The surface that the binder covers on the bacterial citrate lyase beta subunit is built mostly from helices and the loops beside them. Methionine, leucine and alanine side chains give it nonpolar patches, while acidic and basic residues and exposed backbone offer polar partners.

The target's sequence: MNSLERDMVQVLLELKEKFGVSQIKAEFEAEGSGMDEMMRLKDVTAAAGLPIILKLGGVEAVTDIYCALQLGVAGIVAPMAETTFALSKYINMIEQIVPPDNAQDIEFAFNLETITGFKNLDEMLMLPNLPTIQGMTIGRVDLTGSMGLDRASVDGDEVFKLSYDACVKAKAKKLRTAVGGAISTKSISFLSRLNDDRLLDKFETRKVVFPAESVKFSDAAFLKAITFELSWLKSKQRFYSRVKADDLKRIEMLEKRLACR

The starting minibinder, 86 residues long: MSYEYLSDRDKRFFKRLFRDTYRRYGERGESLYSYKAKDYVYRRAQELKEEYGIDYDRRYYLLRLLFNLFRYREDLEEFLRYIDNN

Co-folded model of the target and the binder:
Amino acid sequence: MNSLERDMVQVLLELKEKFGVSQIKAEFEAEGSGMDEMMRLKDVTAAAGLPIILKLGGVEAVTDIYCALQLGVAGIVAPMAETTFALSKYINMIEQIVPPDNAQDIEFAFNLETITGFKNLDEMLMLPNLPTIQGMTIGRVDLTGSMGLDRASVDGDEVFKLSYDACVKAKAKKLRTAVGGAISTKSISFLSRLNDDRLLDKFETRKVVFPAESVKFSDAAFLKAITFELSWLKSKQRFYSRVKADDLKRIEMLEKRLACR
Amino acid sequence: MSYEYLSDRDKRFFKRLFRDTYRRYGERGESLYSYKAKDYVYRRAQELKEEYGIDYDRRYYLLRLLFNLFRYREDLEEFLRYIDNN
């Protein structure tokens, strides 16, 4: 582990010990060596004793499920679950391809993050194999986008009413509830109001998952979560720069060989 | 499959790693493919890398091998047989 990665572990230990962080988020990004990035992230999170929650690229992202199994994740999250049919396909995929001994250790959740999903939630929660799923995550940014609202509306009353009602329904089905999407100090009232009514189990920034009671730590917790995300981005940048340099050396060598023939 | 690219030090590293993992989980009847067993393998690999003098770049090469071995049970089982015999 290099010095940057050791510093990341110390940031994670502080997040865990001082601010109650329970999980680290991962998702596949569009470019580069996504597997190598996930393996490097796992190295850091395992050293800090924090589990990974992996967000899939879609409700039927079979390849992402296999990667989650290879990493050894504590949770898997399907994005954009908008209809009963989409949710049923996600559940059927889990039952079909996840070995039982892996499934018992993994929390399966779906994201409720569009107005269409909220409108269909009652029907979605009636699926007979719903118990295969343990959690529901509200994604506020995509929700506001689907409603034609500005991103600044994520903490507003309209989003809160929808979130509150959805959490009540999820809790009636014994689902764990999470809230994400542009979480900041402006979100403290939103989160506290849900937590006070026992409707919130956790909330999340882009990379870090907090238990609901951690809302009390506010600015210090969010600043440290940003510090981790920044350090992670710097670690990725450092890795890409090294790979690029190795390729450039090989290119130069081969061009010299061709020029000397 | 051939693992001839593994040095004698790398083989000792993996023998120790999977012996420790088997004692922690396998001897208790727990799956070596569970989240907890995989997490232990990655964490234990980091602890053992220093004991075996495995440098930064070699460590990531060996961790990539572990990641690929967790893709299919048959690949892990084949590797474990190889390590036991070599």
């Amino acid at each position: 582990m290099n010095s940057l990665e050791r510093d990341m572990v110390q940031v994670l230990l502080e997040l865990k010990e001082k601010f109650g962080v329970s999980q680290i988020k991962a998702e596949f990004e569009a470019e580069g060596s996504g597997m190598d990035e996930m393996m490097r992230l796992k190295d850091v999170t395992a050293a800090a004793g924090l589990p990974i929650i992996l967000k899939l690229g879609g409700v039927e992202a079979v390849t992402d499920i296999y990667c989650a199994l290879q990493l050894g994740v504590a949770g898997i999250v399907a994005p954009m679950a908008e209809t009963t049919f989409a949710l049923s396909k996600y559940i059927n995929m889990i039952e079909q391809i996840v070995p039982p001994d892996n499934a018992q250790d993994i929390e399966f959740a779906f994201n409720l993050e569009t107005i269409t999903g909220f409108k269909n939630l009652d029907e979605m929660l009636m699926l007979p194999n719903l118990p295969t799923i343990q959690g529901m995550t509200i994604g506020r940014v995509d929700l506001t986008g689907s409603m034609g609202l500005d991103r600044a509306s994520v903490d507003g009353d309209e989003v809160f009413k929808l979130s509150y009602d959805a959490c009540v329904k999820a809790k009636a089905k014994k689902l764990r509830t999470a809230v994400g999407g542009a979480i900041s100090t402006k979100s403290i009232s939103f989160l506290s109001r849900l937590n006070d009514d026992r409707l919130l189990d956790k909330f999340e920034t882009r990379k870090v998952v907090f238990p609901a009671e951690s809302v009390k730590f506010s600015d210090a917790a969010f600043l440290k979560a940003i510090t981790f995300e920044l350090s992670w981005l710097k670690s990725k940048q450092r890795f890409y720069s090294r790979v690029k340099a190795d390729d450039l050396k090989r290119i130069e060598m081969l061009e010299k060989r061709l020029a000397c023939r | 499959m051939s693992y001839e690219y593994l040095s004698d030090r790398d083989k000792r590293f993996f023998k120790r790693l999977f012996r420790d993992t088997y004692r922690r989980y396998g001897e208790r009847g727990e799956s070596l493919y569970s989240y907890k067993a995989k997490d232990y393998v990655y964490r234990r690999a980091q602890e053992l890398k220093e004991e075996y003098g495995i440098d930064y770049d070699r460590r990531y090469y060996l961790l990539r091998l572990l990641f690929n071995l967790f893709r299919y049970r048959e690949d892990l089982e084949e590797f474990l047989r190889y390590i036991d015999n070599n």

The binder's second helix lays Tyr35 against the target loop from Gly72 to Ala74, and Tyr42 against target Lys42. Its third helix runs from Tyr56, at the target's amino terminus, to Phe67, which rests among target Met35, Met39, Gln70 and Leu71. All structures and shifts in binding described here come from computation, not experiment. Each mutant is made from and compared with the template, meaning the best design so far.

The Asp39His mutant is predicted to be a weaker binder than the template. Asp39, on the binder's second helix, forms a salt bridge with target Lys42. Histidine is bulkier and carries no negative charge, so it probably suits the lysine less well, although the mutant cannot be placed on the target reliably enough to tell.

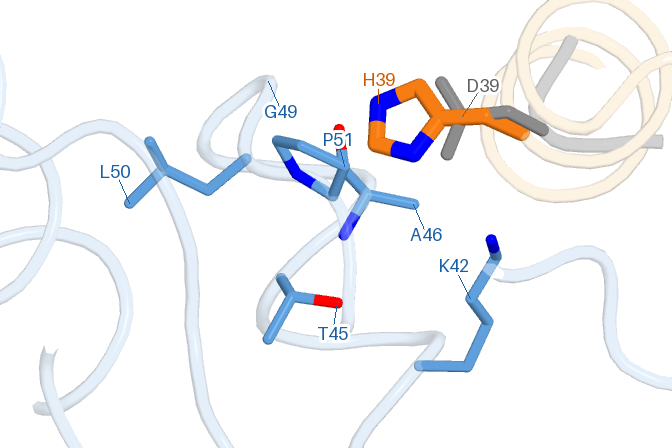
Asp39His near target Lys42, Thr45 and Ala46, with the old side chain in gray, the new one in orange and the target's residues in blue. Here and below, any dashes link polar atoms that lie close in one sampled model; a bond that most other predictions lack is treated as absent in the text.

Given Asp39Thr at the same position, binding is expected to diminish. Threonine can form hydrogen bonds, but it cannot replace the charge facing target Lys42, and its branched side chain is a modest helix former. The modelled complex is again uncertain. Loss of the carboxylate, common to both changes, is the simplest inference, and Asp39 stays.

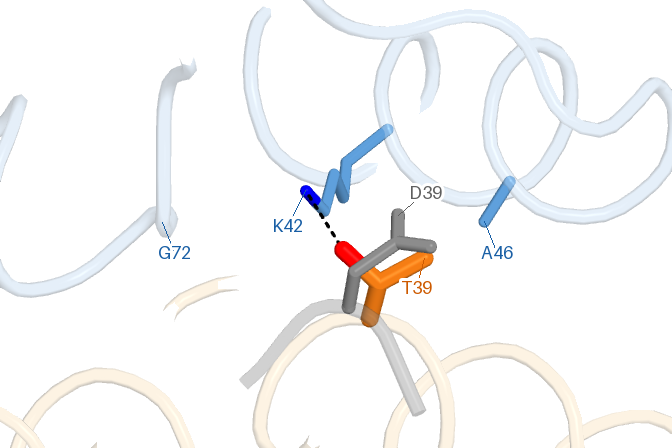
Asp39Thr with target Lys42, Ala46 and Gly72.

The predicted effect of Tyr56Phe on binding is negative. Binder Tyr56 lies against target Met1, Asn2 and Glu5 and forms hydrogen bonds with Asn2, Glu5 and Arg40. Phenylalanine keeps the ring and removes only the hydroxyl, which suggests that this polar site values the hydrogen bonds. No dependable binding arrangement emerges to confirm it.

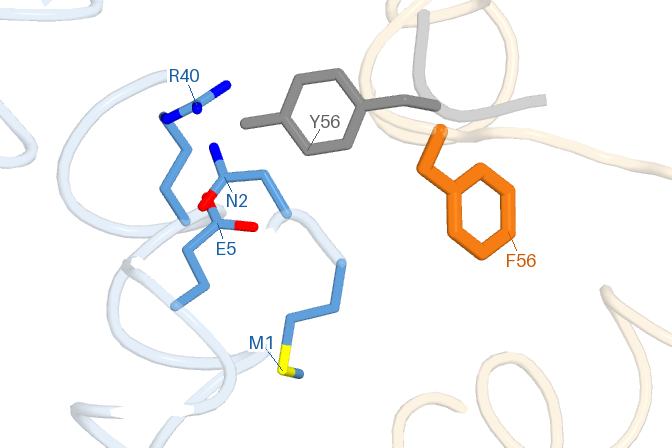
Tyr56Phe laid onto the template's pose, with target Met1, Asn2, Glu5 and Arg40.

Phe70Tyr is modelled as a probable improvement. Either ring, late in the binder's third helix, rests on target Gln70, so the local contact does not explain the gain. Elsewhere, binder Ser34 meets target Asp101 and binder Lys36 forms a salt bridge with target Asp105, while some packing against target Pro51, Gly72 and Met1 is lost. The binder may be settling a little differently. This mutant becomes the template.

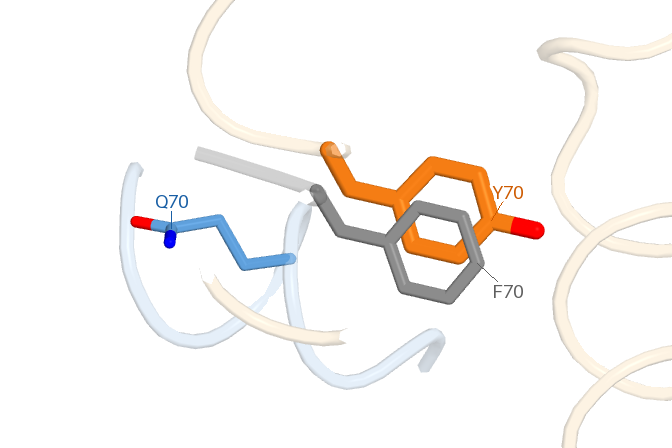
Phe70Tyr beside target Gln70.

For Tyr5Arg and Lys49Tyr together, the computed result is much tighter binding. Position 5, in a binder loop, makes no lasting contact before or after. Position 49, on the second helix, grazes target Met1 as lysine and target Asp43 as tyrosine. Binder Leu63 gains packing against target Met39, and binder Lys36 loses its salt bridge. These small differences hardly account for so large a gain, and neither change can be credited alone. Both pass into the template.

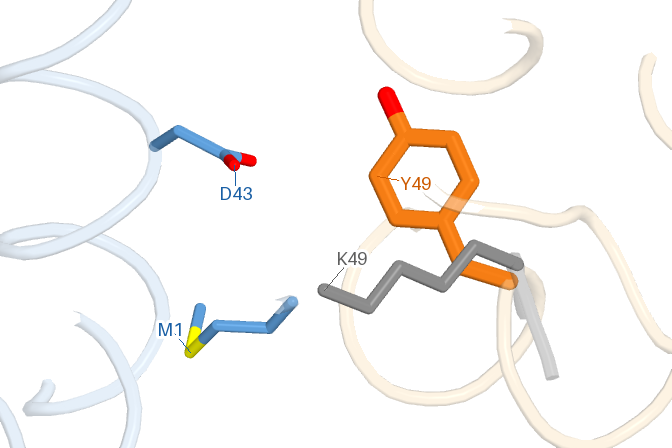
Lys49Tyr with target Met1 and Asp43.

The Tyr60Phe mutant is predicted to bind about as well as the template. Tyr60, on the binder's third helix, leans on target Arg40; phenylalanine keeps that contact and also reaches target Asp36 and Met39. The hydroxyl appears dispensable here, unlike that of binder Tyr56, but the broader packing brings no evident benefit. The template keeps its tyrosine.

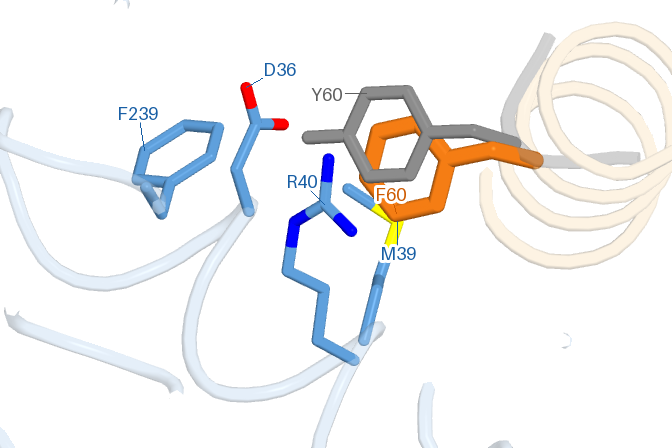
Tyr60Phe among target Asp36, Met39, Arg40 and Phe239.

Given Leu63Trp, binding is expected to be greatly diminished. Leu63, midway along the binder's third helix, fits against target Met39 and Asp43. Tryptophan still touches Met39 but trades Asp43 for Arg40. Meanwhile binder Tyr56 loses its hydrogen bond to that arginine, and binder Asp57 its salt bridge to target Arg242. The indole is probably too large for the space and disturbs its neighbours.

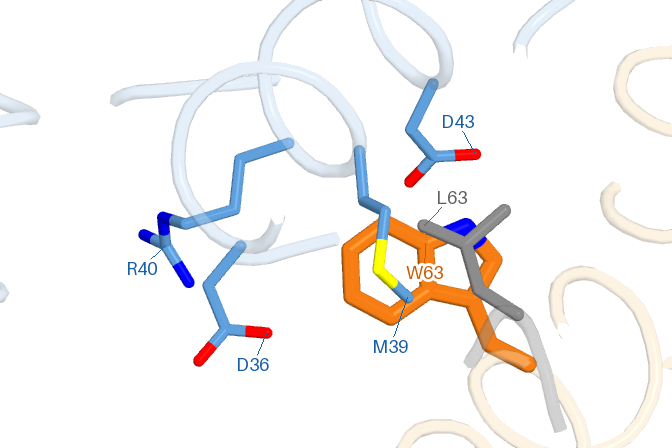
Leu63Trp with target Asp36, Met39, Arg40 and Asp43.

The computed effect of Tyr60Glu on binding is roughly neutral. In place of ring packing on target Arg40, the glutamate forms salt bridges with target Arg40 and Arg242, and binder Asp57 gives up its own bridge to Arg242. The new pairing may partly just replace the old, and charged groups must shed water to meet. The change is not kept.

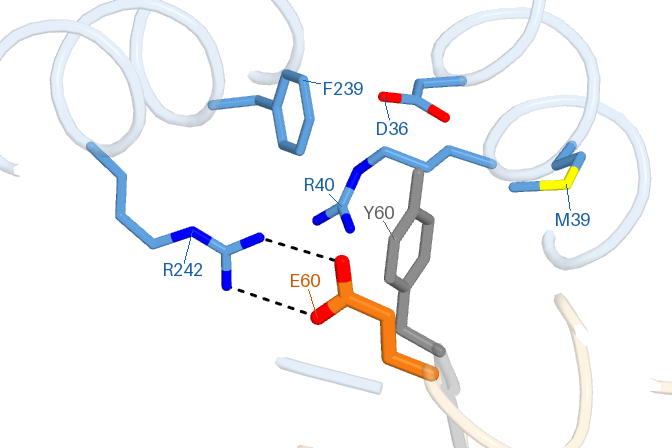
Tyr60Glu with target Arg40 and Arg242, alongside Asp36, Met39 and Phe239.

Arg64Glu is modelled as a probable wash. Arg64, on the binder's third helix, pairs with target Asp36 and lies against target Met39. Glutamate preserves the packing but sets a negative charge near the aspartate, and the bridges from binder Asp39 to target Lys42 and from binder Asp57 to target Arg242 disappear. The contacts do not explain this tolerance, which also cautions against attributing the earlier Asp39 results to a salt bridge alone. The template is unchanged.

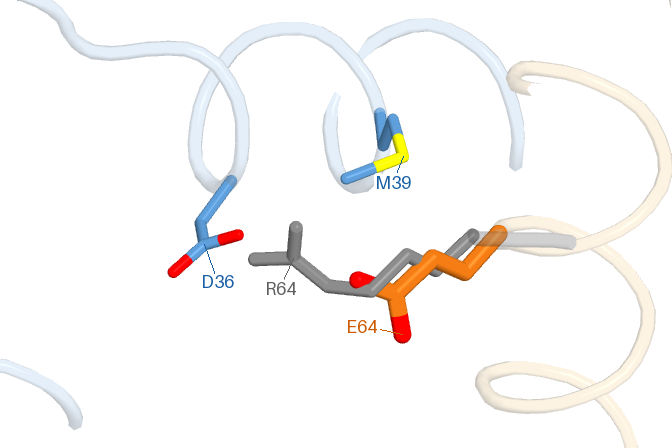
Arg64Glu beside target Asp36 and Met39.

For Lys36Glu with Tyr60Gln, the calculation gives much weaker binding. In the template, binder Lys36 touches target Asp105 and binder Tyr60 touches target Arg40; the mutant has no trustworthy placement to compare. Since position 60 accepts both phenylalanine and glutamate, suspicion falls on repulsion between the new Glu36 and target Asp105, but the paired changes leave this unproven.

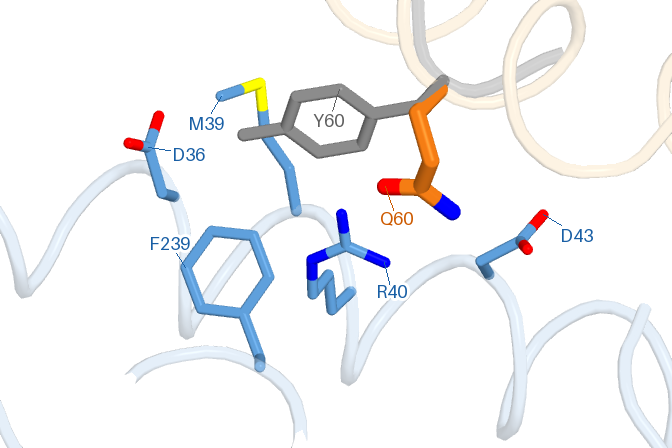
Tyr60Gln laid onto the template's pose, with target Asp36, Met39, Arg40 and Asp43.

The mutant carrying Tyr56Asn and Arg73Tyr is predicted to be a far weaker binder than the template. The short asparagine touches target Met1 and bonds to its backbone, but lacks the tyrosine's hydrogen bonds to target Glu5 and Arg40. On the binder's fourth helix, Arg73 pairs with target Asp101, whereas Tyr73 finds no stable partner. Contacts also lapse between binder Tyr35, Lys38 and Phe67 and, respectively, target Asp101, Asn102 and Met39. Both ends of the interface seem to loosen, and either change could be responsible.

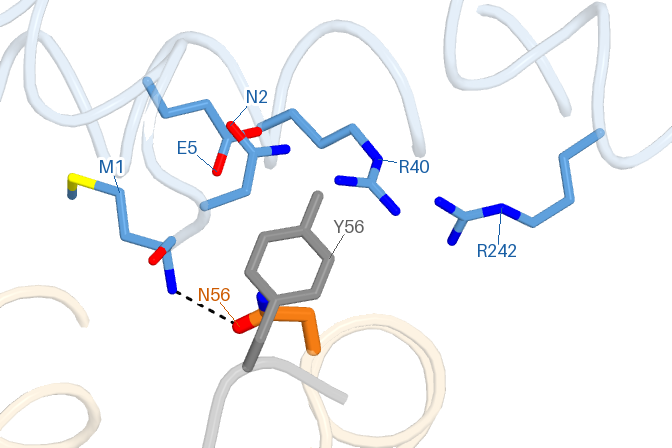
Tyr56Asn with target Met1, Asn2, Glu5, Arg40 and Arg242.

Given Gln46Gly, binding is expected to improve. Gln46, on the binder's second helix, forms a hydrogen bond with target Asp43 and rests on target Ala46 and Ala47, while glycine makes no persistent contact. The contacts offer no reason for the gain, and glycine usually destabilizes a helix. Removing the side chain might relieve crowding, but that is conjecture. The change joins the template.

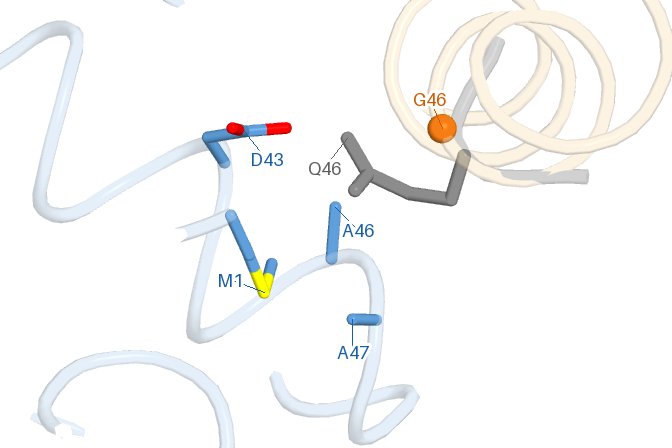
Gln46Gly with target Met1, Asp43, Ala46 and Ala47.

The effect of Lys38Gln on binding is predicted to be negative. Lys38, on the binder's second helix, forms hydrogen bonds with target Asn102 and the backbone of target Leu69. Glutamine keeps the Leu69 bond, adds one to the backbone of target Gln70 and touches Gly72, but lets go of Asn102. Binder Arg73 picks up target Pro99 and Asn102, while binder Ser34 leaves Asp101. The lysine's reach and positive charge may matter more near this acidic stretch than the added contacts do.

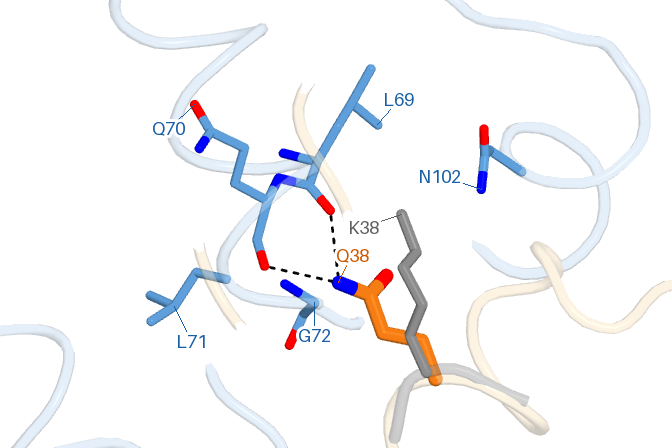
Lys38Gln with target Leu69, Gln70, Leu71, Gly72 and Asn102.

Arg59Leu is modelled as a probable impairment, and a large one. Arg59, on the binder's third helix, lies against target Met1 and forms a salt bridge with target Asp43. Leucine offers neither the charge nor the length, and could leave the aspartate covered without a partner. This remains an inference, as the mutant's position on the target is unresolved.

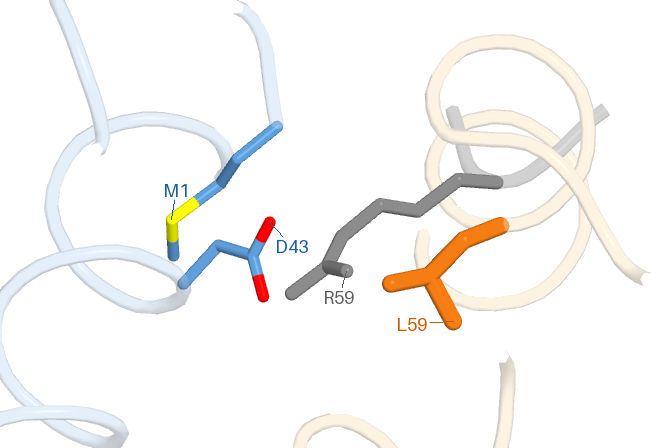
Arg59Leu laid onto the template's pose, with target Met1 and Asp43.

For Tyr33Arg with Lys36Arg, computed binding is much weaker. In the binder's loop, Arg33 retains the backbone hydrogen bond to target Asn102 and adds a salt bridge to target Asp101. Binder Lys36 both touches and pairs with target Asp105 in this template, and arginine keeps only the pairing. Packing on target Pro51 and Gly72 returns, but binder Ser34 leaves Asp101, and binder Lys38 and Tyr42 lose their hydrogen bonds to target Asn102 and Gln70. The arginines may satisfy nearby charges at the expense of the surrounding fit, though their shares cannot be separated. Neither is kept.

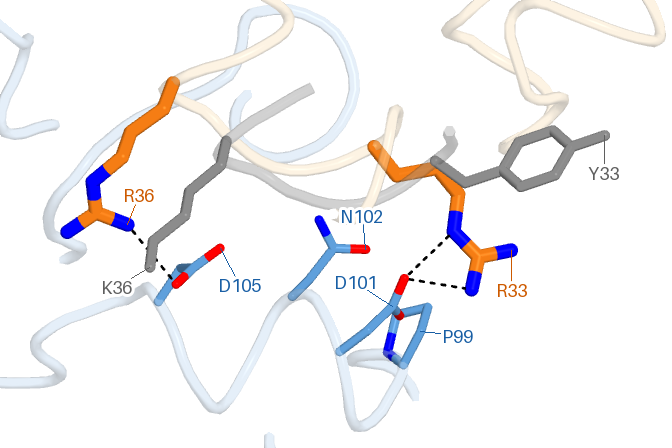
Tyr33Arg and Lys36Arg with target Pro99, Asp101, Asn102 and Asp105.

The best design overall carries Tyr5Arg, Gln46Gly, Lys49Tyr and Phe70Tyr. It is predicted to bind far better than the starting design, and its interface is modelled with confidence.

Its sequence: MSYERLSDRDKRFFKRLFRDTYRRYGERGESLYSYKAKDYVYRRAGELYEEYGIDYDRRYYLLRLLFNLYRYREDLEEFLRYIDNN

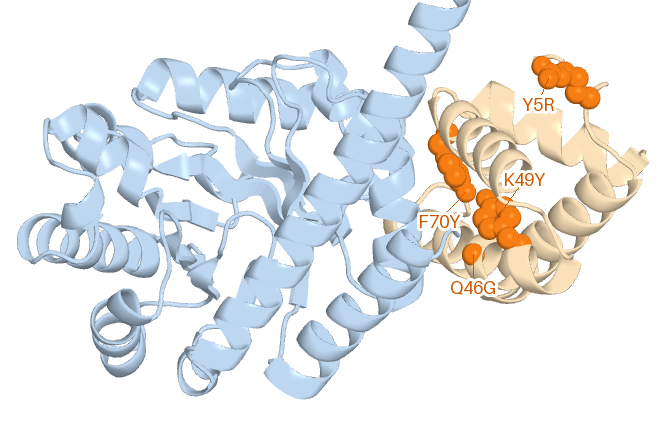
The whole final complex, with the target in pale blue, the binder in pale orange and the side chains that differ from the start as orange spheres.

The predictions favor a binder that combines aromatic packing with well-placed polar groups. Binder Tyr35, Tyr42 and Phe67 cover the target around Gln70 to Ala74, although no mutant tests them. Single changes support a tyrosine at binder position 56 for target Glu5 and Arg40, an arginine at 59 for target Asp43, and a leucine-sized side chain at 63 against target Met39. They also support a lysine at 38, reaching target Leu69 and Asn102, and an aspartate at 39 opposite target Lys42. The predicted gains come from positions with little or dispensable contact: tyrosine at 70, glycine at 46, and arginine at 5 together with tyrosine at 49. Binder positions 60 and 64 tolerate the single changes tried, even a reversal of charge at 64.

The same predictions argue against extra bulk at binder position 63, removing the hydroxyl at 56, and the uncharged replacements tried at 38, 39 and 59. Less certainly, because the evidence comes from paired changes, they favor keeping binder Tyr33, Lys36 and Arg73 opposite the target's acidic stretch from Asp101 to Asp105. An added salt bridge is no assurance of better predicted binding on this surface, particularly when existing contacts are lost along the way.